# Reading a minibinder's interface with a PilT domain protein, swap by swap

The starting design is a helical, 94-residue minibinder aimed at a PilT domain protein from Saprospirales.

Target: MKIFLDSGVLIEYEKQTKTELLQKLVQSNHQILINPIVASEYLYQLLGILDGRSPMSICESGKINEVLSLHDTKTFLTGFQFLAIPEDALPLSVDFMKKHNLLPNDALILASCKLQEVKVLASYDSDFYHSCAAEGIQLITKVSDLG

Starting binder: DEDDEEIIEEVAELLEEIARQFRRNPEEVNEIVEELGLPGEQELILYAMLRGRNGRLFSREELRRILRRNPKLFRDPRFRRAVRELLERLRRRQ

Backbone model:
């Protein structure tokens, strides 16, 4: 089964605040999918998690290499299947922003799931509660949702 | 160096077989991994190596490259013992 992973699931794992959902997902036979939106959000937040300063401050000090050397980010992300964003996701994401009152990244994630026929999204974001249901996408927010 | 490469080759060979078992029966692998008590960061990297990429298992050479990037992992005798024990237990269940 294909499960799209929102960046919040990765980020909360890295913070060690919510770990069980990602742990169960990586232990499964499911295809766990991310895309450039999720990867970008995760990498941005990871810098702050690893160092404590804002990502802007880390960049301005020339320290990104040093900070990322604390984490094997490449191997971690390799465990997920990386999908390109389809061209049609742009206009559909604007439609979803209007239809579901979503901010752009959430709208792009929902549009990508729809266009790429990924029927399951793992996320802690309550903005997906109604929007996923309206678009026929199952939202998984906790381990018990996996069955 | 040469000692590292011997360790990497051994561990990659074991991981390649464990990954095939994981694909067939992830619950069996998961039960054993839970009992082995690996540190969380080692466990997550282990599962990344077992899952492969894009629905395909990693080749032995790909596993070697991942291990070369992780010297603290393959040099840790606890990790090496865990990988050996994992495969040993999987073989006994077959």
């Amino acid at each position: 089964m294909k499960i799209f992973l929102d960046s919040g699931v990765l980020i909360e794992y890295e913070k060690q605040t919510k770990t069980e959902l990602l742990q169960k997902l990586v232990q499964s036979n499911h295809q766990i999918l991310i895309n450039p939106i999720v990867a970008s959000e995760y990498l941005y937040q990871l810098l702050g998690i690893l160092d404590g300063r804002s990502p802007m401050s880390i960049c301005e000090s020339g320290k990104i290499n040093e900070v990322l050397s604390l984490h094997d980010t490449k191997t971690f992300l390799t465990g997920f299947q990386f999908l390109a964003i389809p061209e049609d996701a742009l206009p559909l994401s604007v439609d979803f922003m209007k239809k579901h009152n979503l901010l752009p990244n959430d709208a792009l994630i929902l549009a990508s799931c729809k266009l790429q026929e990924v029927k399951v999204l793992a996320s802690y974001d309550s903005d997906f509660y109604h929007s996923c249901a309206a678009e026929g996408i199952q939202l998984i927010t906790k381990v018990s949702d996996l069955g | 160096d040469e000692d590292d490469e011997e360790i990497i080759e051994e561990v990659a060979e074991l991981l390649e077989e464990i990954a095939r078992q994981f694909r067939r029966n992830p619950e069996e692998v998961n039960e054993i991994v839970e009992e082995l008590g690996l540190p969380g960061e080692q466990e997550l990297i282990l599962y990344a190596m077992l899952r492969g990429r894009n629905g395909r298992l990693f080749s032995r050479e790909e596993l070697r490259r991942i291990l070369r990037r992780n010297p603290k992992l393959f040099r840790d005798p606890r990790f090496r013992r865990a990988v050996r024990e994992l495969l040993e237990r999987l073989r006994r269940r077959q």

The binder's third helix lies across the target, setting L44 against target Y13, V26 and F76, I45 against target T75, and Y47 against target V26 and Q27. From the same helix, R51 hydrogen bonds to the target backbone. Binder F22, P26 and N30 meet the target around Q27 and N29, while binder R69 and N70 reach target T75 and D72.

All structures here are computed, and every binding outcome is inferred from them without any measurement. Each variant makes swaps in the binder and is compared with the baseline, the best design so far.

## 1. What do E43V and R51E do together?

Prediction: The pair is expected to hurt binding badly.

Binder E43 only grazes target Q27, but R51 hydrogen bonds to the backbone of target V26, S28 and H30. Glutamate reverses the charge and cannot donate those bonds. That is a plausible cause, though the swaps are not separated here and the variant has no reliable placement to inspect.

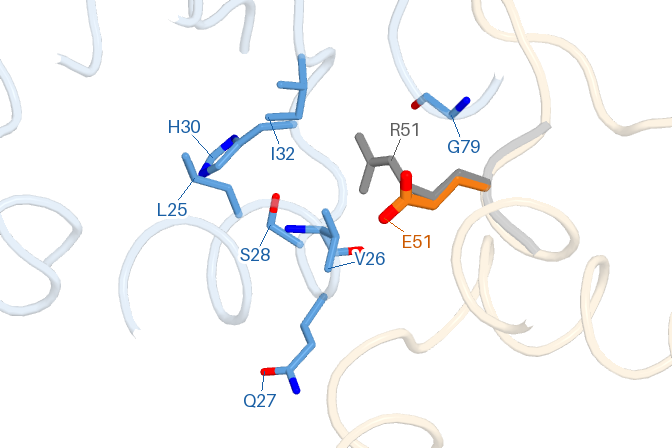
R51E laid onto the baseline pose near target V26, S28 and H30, with the old side chain gray, the new one orange and target residues blue. The close-ups each come from a single predicted structure, whose polar contacts are dashed; the text follows the consensus of the predictions, so the two can differ.

## 2. How does L44V fare?

Prediction: Binding is essentially unchanged, so the baseline stays.

The shorter valine gives up target Y13, keeps V26 and F76, and picks up G79 and F80. The binder shifts, bringing its A48 against target G79 but costing R51 its bond to target S28. The gains and losses appear to cancel.

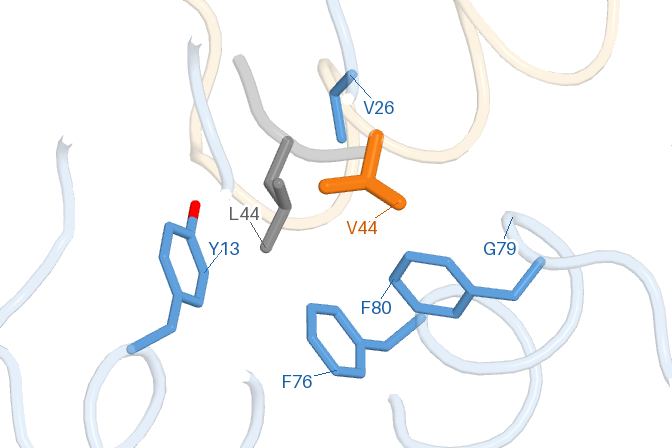
L44V among target Y13, V26, F76, G79 and F80.

## 3. What happens with R51D?

Prediction: This swap is predicted to weaken binding sharply.

No convincing complex emerges. Arginine's partners are probably backbone carbonyl oxygens where a target helix ends, a place that suits positive charge. Aspartate is short, negative and has no hydrogen to offer them.

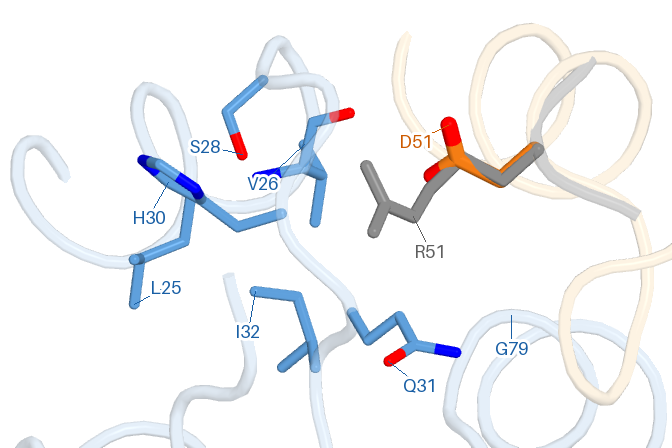
R51D laid onto the baseline pose beside target V26, S28 and H30.

## 4. What about R51A?

Prediction: The variant is far inferior by the score.

Alanine removes arginine's bonds to the target backbone without adding a negative charge, and the binder's position still becomes uncertain. Repulsion alone therefore seems unable to explain the acidic variants.

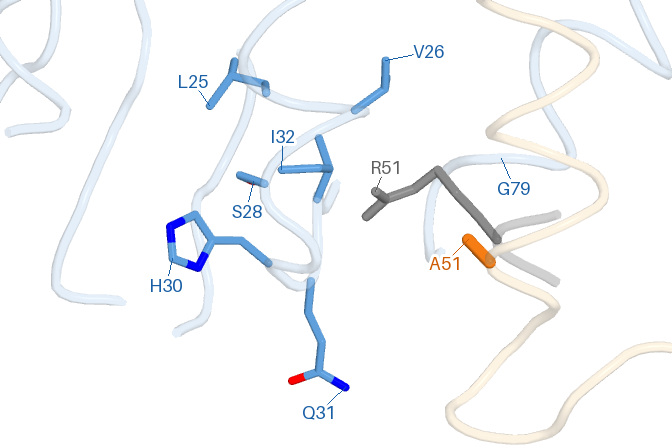
R51A near target V26, S28 and H30.

## 5. Where does R51L lead?

Prediction: Another large predicted loss follows.

Arginine also rests against target V26, a contact leucine might in principle keep. Yet no dependable pose appears, suggesting that hydrophobic bulk cannot replace a charged hydrogen bond donor here.

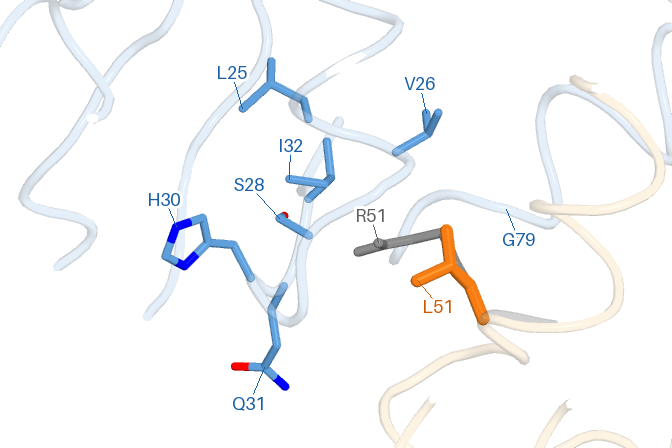
R51L laid onto the baseline pose, facing target L25, V26 and I32.

## 6. How do F22Y and R69H combine?

Prediction: They are expected to reduce affinity.

In the baseline, F22 leans on target Q27 and R69 hydrogen bonds to target T75. Tyrosine adds a hydroxyl, while histidine shortens the reach and is mostly uncharged. With the docking uncertain, either swap could be responsible.

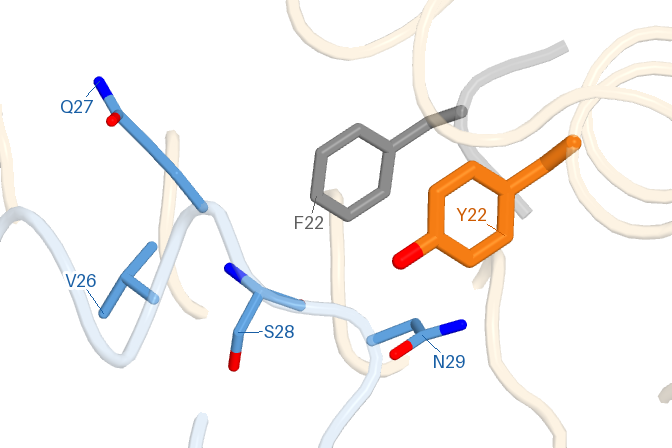
F22Y next to target Q27, S28 and N29.

## 7. What comes of G40Q with Y47H?

Prediction: Binding is predicted to weaken greatly.

Both positions lie on the binder's third helix. Glutamine adds bulk where G40 just brushes target Y13, and histidine offers a smaller ring where Y47 covers target V26 and Q27. Crowding or lost packing could each matter, but there is no trustworthy pose to decide between them.

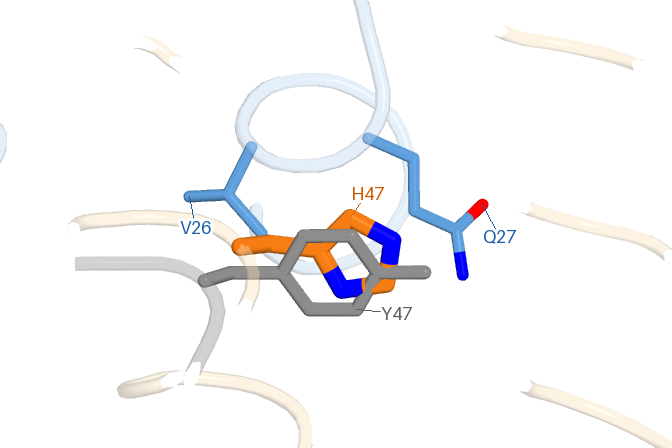
Y47H beside target V26 and Q27.

## 8. What do P26R and L44V do together?

Prediction: The pair is predicted to strengthen binding and becomes the baseline.

On the binder's second helix, proline touches target N29, whereas the longer arginine lies along both S28 and N29. V44 trades target Y13 and V26 for G79 and F80, keeping F76. As the pose shifts, binder E34 and E41 gain hydrogen bonds to target Q27 and H71, although E41 also nears the like-charged target E14.

Since L44V alone is neutral, P26R seems to make the difference, possibly in cooperation with the valine.

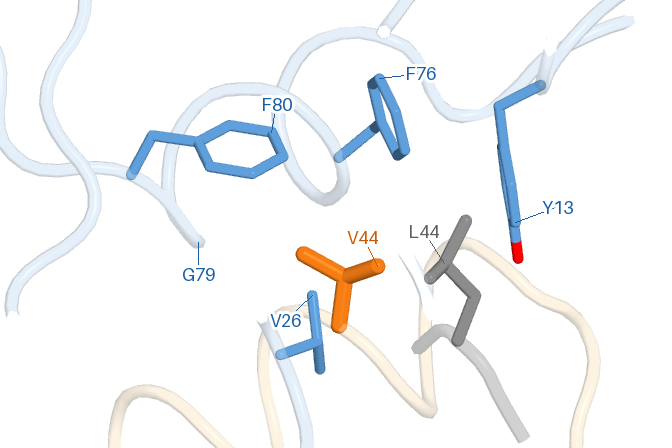
L44V with target Y13, V26, F76, G79 and F80.

## 9. How does R26Y fare alongside E34L?

Prediction: The combination is expected to hurt substantially.

Tyrosine puts a rigid ring where flexible arginine follows target S28 and N29, and leucine cannot make E34's hydrogen bond to target Q27. This polar patch may suit neither, but the complex is too uncertain to apportion blame.

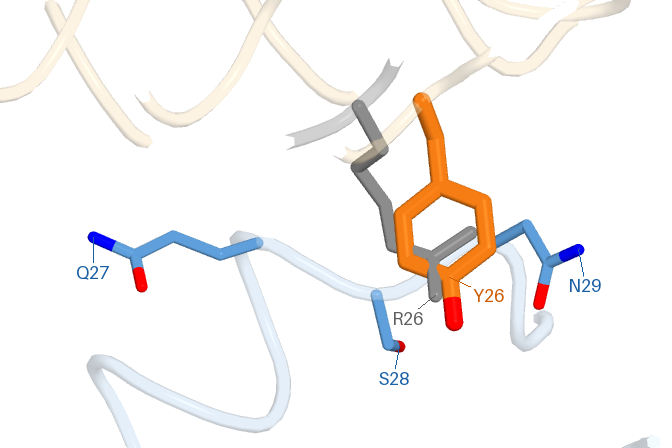
R26Y near target Q27, S28 and N29.

## 10. What does I45A change?

Prediction: It brings a predicted gain and is carried forward.

Alanine touches target T75 and T78, just as isoleucine does. The differences lie elsewhere: binder E41 settles against target D72 and T75 and leaves target E14, R51 meets target I32, and N70 loses a bond to target T75. A smaller side chain probably lets the third helix seat more comfortably.

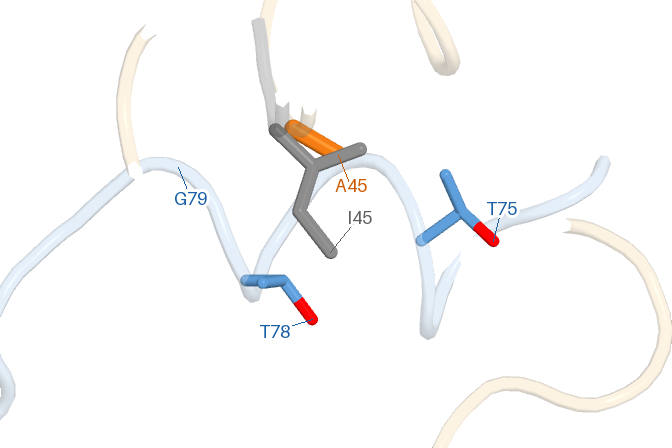
I45A facing target T75, T78 and G79.

## 11. What follows from E41R and N70I?

Prediction: This variant is much inferior by the score.

Binder E41 hydrogen bonds to target H71 and nestles against D72, T75 and F76, while binder N70, in a loop, bonds to target T78. Arginine brings extra length and opposite charge, and isoleucine has no polar group. Either could disrupt the fit, and no clear binding mode remains.

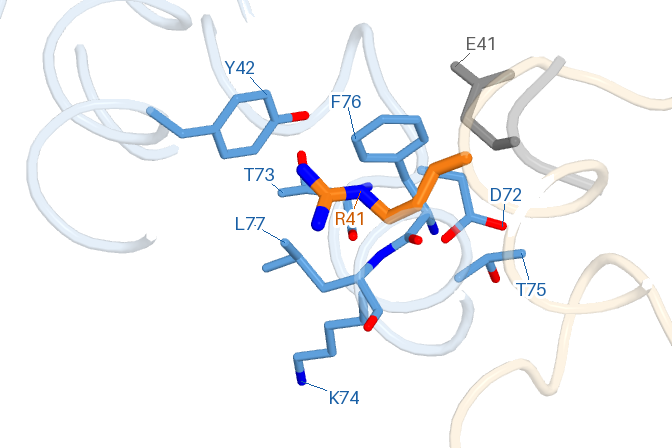
E41R laid onto the baseline pose near target D72, T75 and F76.

## 12. How does A48V play out?

Prediction: Affinity is expected to fall steeply.

Binder A48 sits against target G79. Glycine has no side chain, so a neighboring helix can approach very closely. Valine's two extra methyl groups probably obstruct that approach, although the variant gives no reliable pose to confirm a clash.

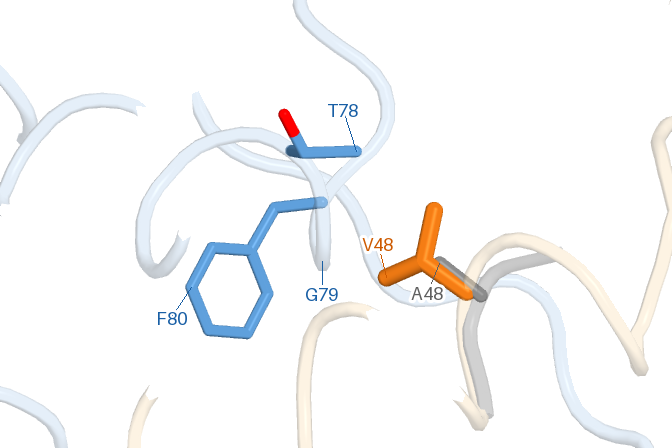
A48V laid onto the baseline pose opposite target T78, G79 and F80.

## 13. What is the effect of R51K?

Prediction: Lysine is expected to enhance affinity, and it joins the baseline.

In the shifted pose, arginine bonds to the backbone of target V26 and H30 and touches N29 and I32. Lysine gives up that packing but bonds to the backbone of target L25, V26, S28 and H30. The backbone of binder G52 also takes over from N54 in bonding to target Q31.

Every variant at this position fits the idea that the site wants a positive hydrogen bond donor. Lysine's compact tip seems to suit the cluster of backbone oxygens better than arginine's broad, flat one.

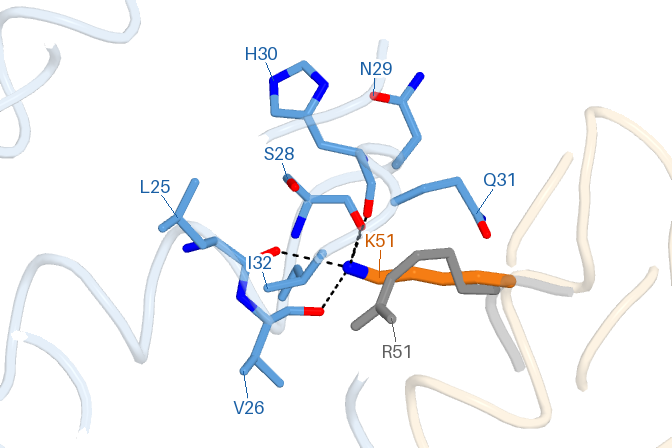
R51K surrounded by target L25, V26, S28 and H30.

## 14. What do N70L and R93A add up to?

Prediction: The score shows no real difference, and neither swap is kept.

Leucine exchanges N70's hydrogen bond to target T78 for packing against target K74 and T78, apparently an even trade. Position 93, on the binder's last helix, has no lasting target contact with either side chain. This hints that the lost N70 bond is not the main problem in variant 11.

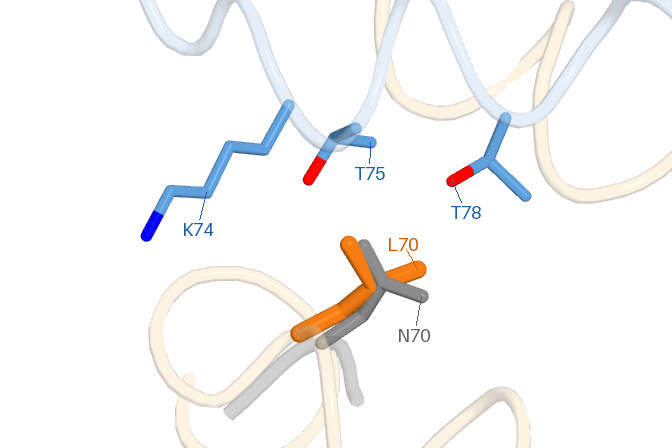
N70L beside target K74, T75 and T78.

## 15. How does F22W compare?

Prediction: Binding is expected to stay about level, leaving the baseline in place.

By now F22 only skims target Q27 and S28. The larger tryptophan rests on target S28 and N29, but binder R26 loses its contact with S28, so one contact may simply replace another.

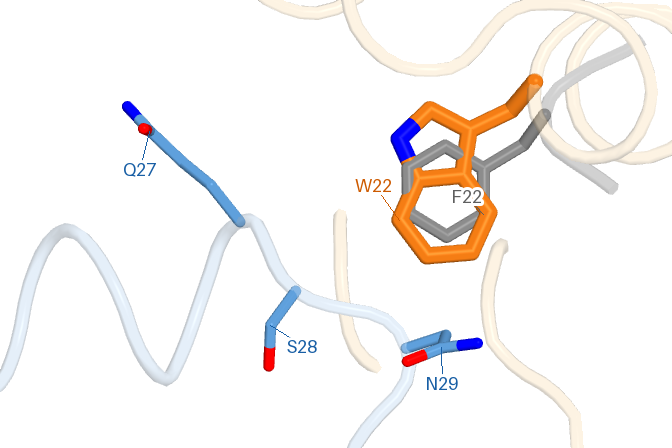
F22W near target Q27, S28 and N29.

## 16. What does D1S do?

Prediction: It is neutral by the score and is not adopted.

Neither aspartate nor serine at the binder's N-terminus stays in contact with the target, so removing this charge presumably leaves the interface alone.

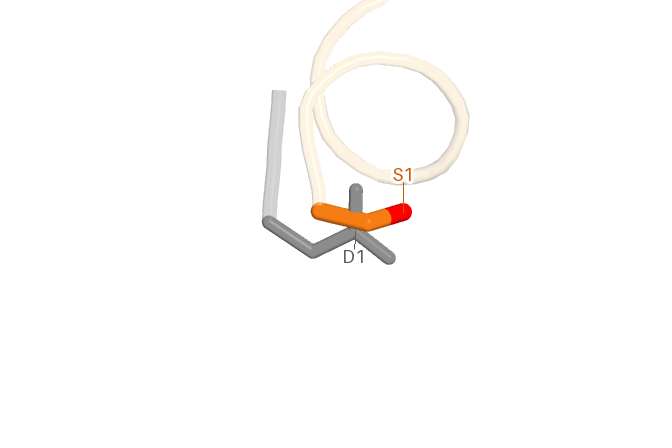
D1S, with no target residue close enough to draw.

## 17. What happens with E41S and L73F?

Prediction: The pair is predicted to weaken binding and is set aside.

Serine still touches target T75 and F76 but loses glutamate's bond to target H71 and its contact with D72. On the binder's fifth helix, phenylalanine meets target T75 as leucine does, while neighboring K72 loses target D72. The contacts point toward E41S, but neither swap is tested alone.

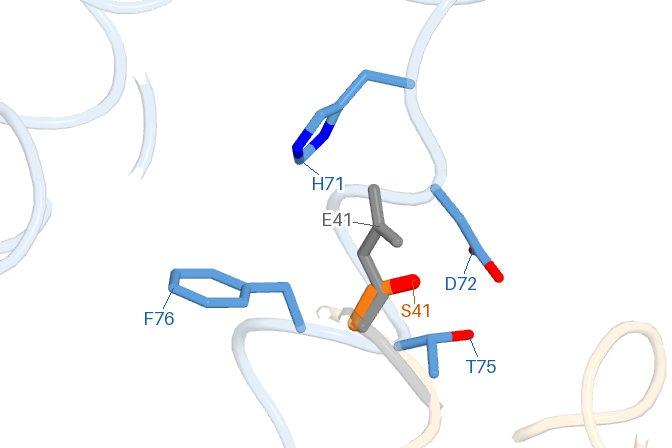
E41S with target H71, D72, T75 and F76.

## The resulting design

The best design is variant 13, carrying P26R, L44V, I45A and R51K. It is far superior to the start by the score, and its interface is predicted with confidence.

Final binder: DEDDEEIIEEVAELLEEIARQFRRNREEVNEIVEELGLPGEQEVALYAMLKGRNGRLFSREELRRILRRNPKLFRDPRFRRAVRELLERLRRRQ

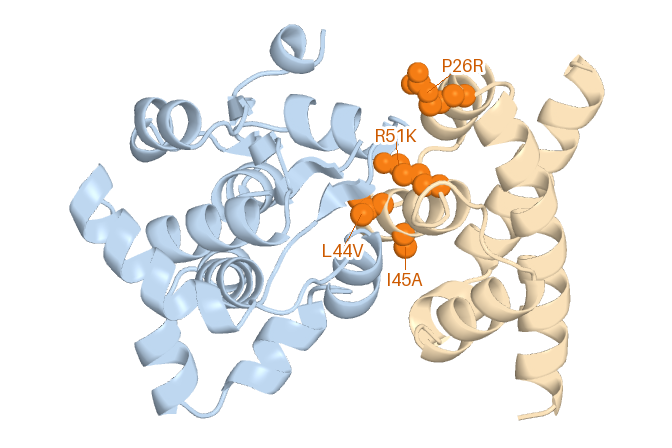
The whole final complex, with the target pale blue, the binder pale orange and side chains that differ from the start as orange spheres.

## What this target wants

The predictions favor a binder whose third helix fits closely and ends in a positive anchor. Position 51 does best with lysine, bonding to the backbone of target L25, V26, S28 and H30. Alanine is favored at 45, facing target T75 and T78, and at 48, facing target G79. Valine or leucine serves at 44, against target V26 and F76.

Around that core, the predictions favor binder R26 along target S28, E34 bonded to target Q27, E41 bonded to target H71 and Y47 over target V26 and Q27, though this evidence comes from paired swaps. Positions 1, 22, 70 and 93 tolerate some change without a predicted benefit. The clearest things to avoid are acidic or nonpolar residues at 51 and added bulk at 45 or 48.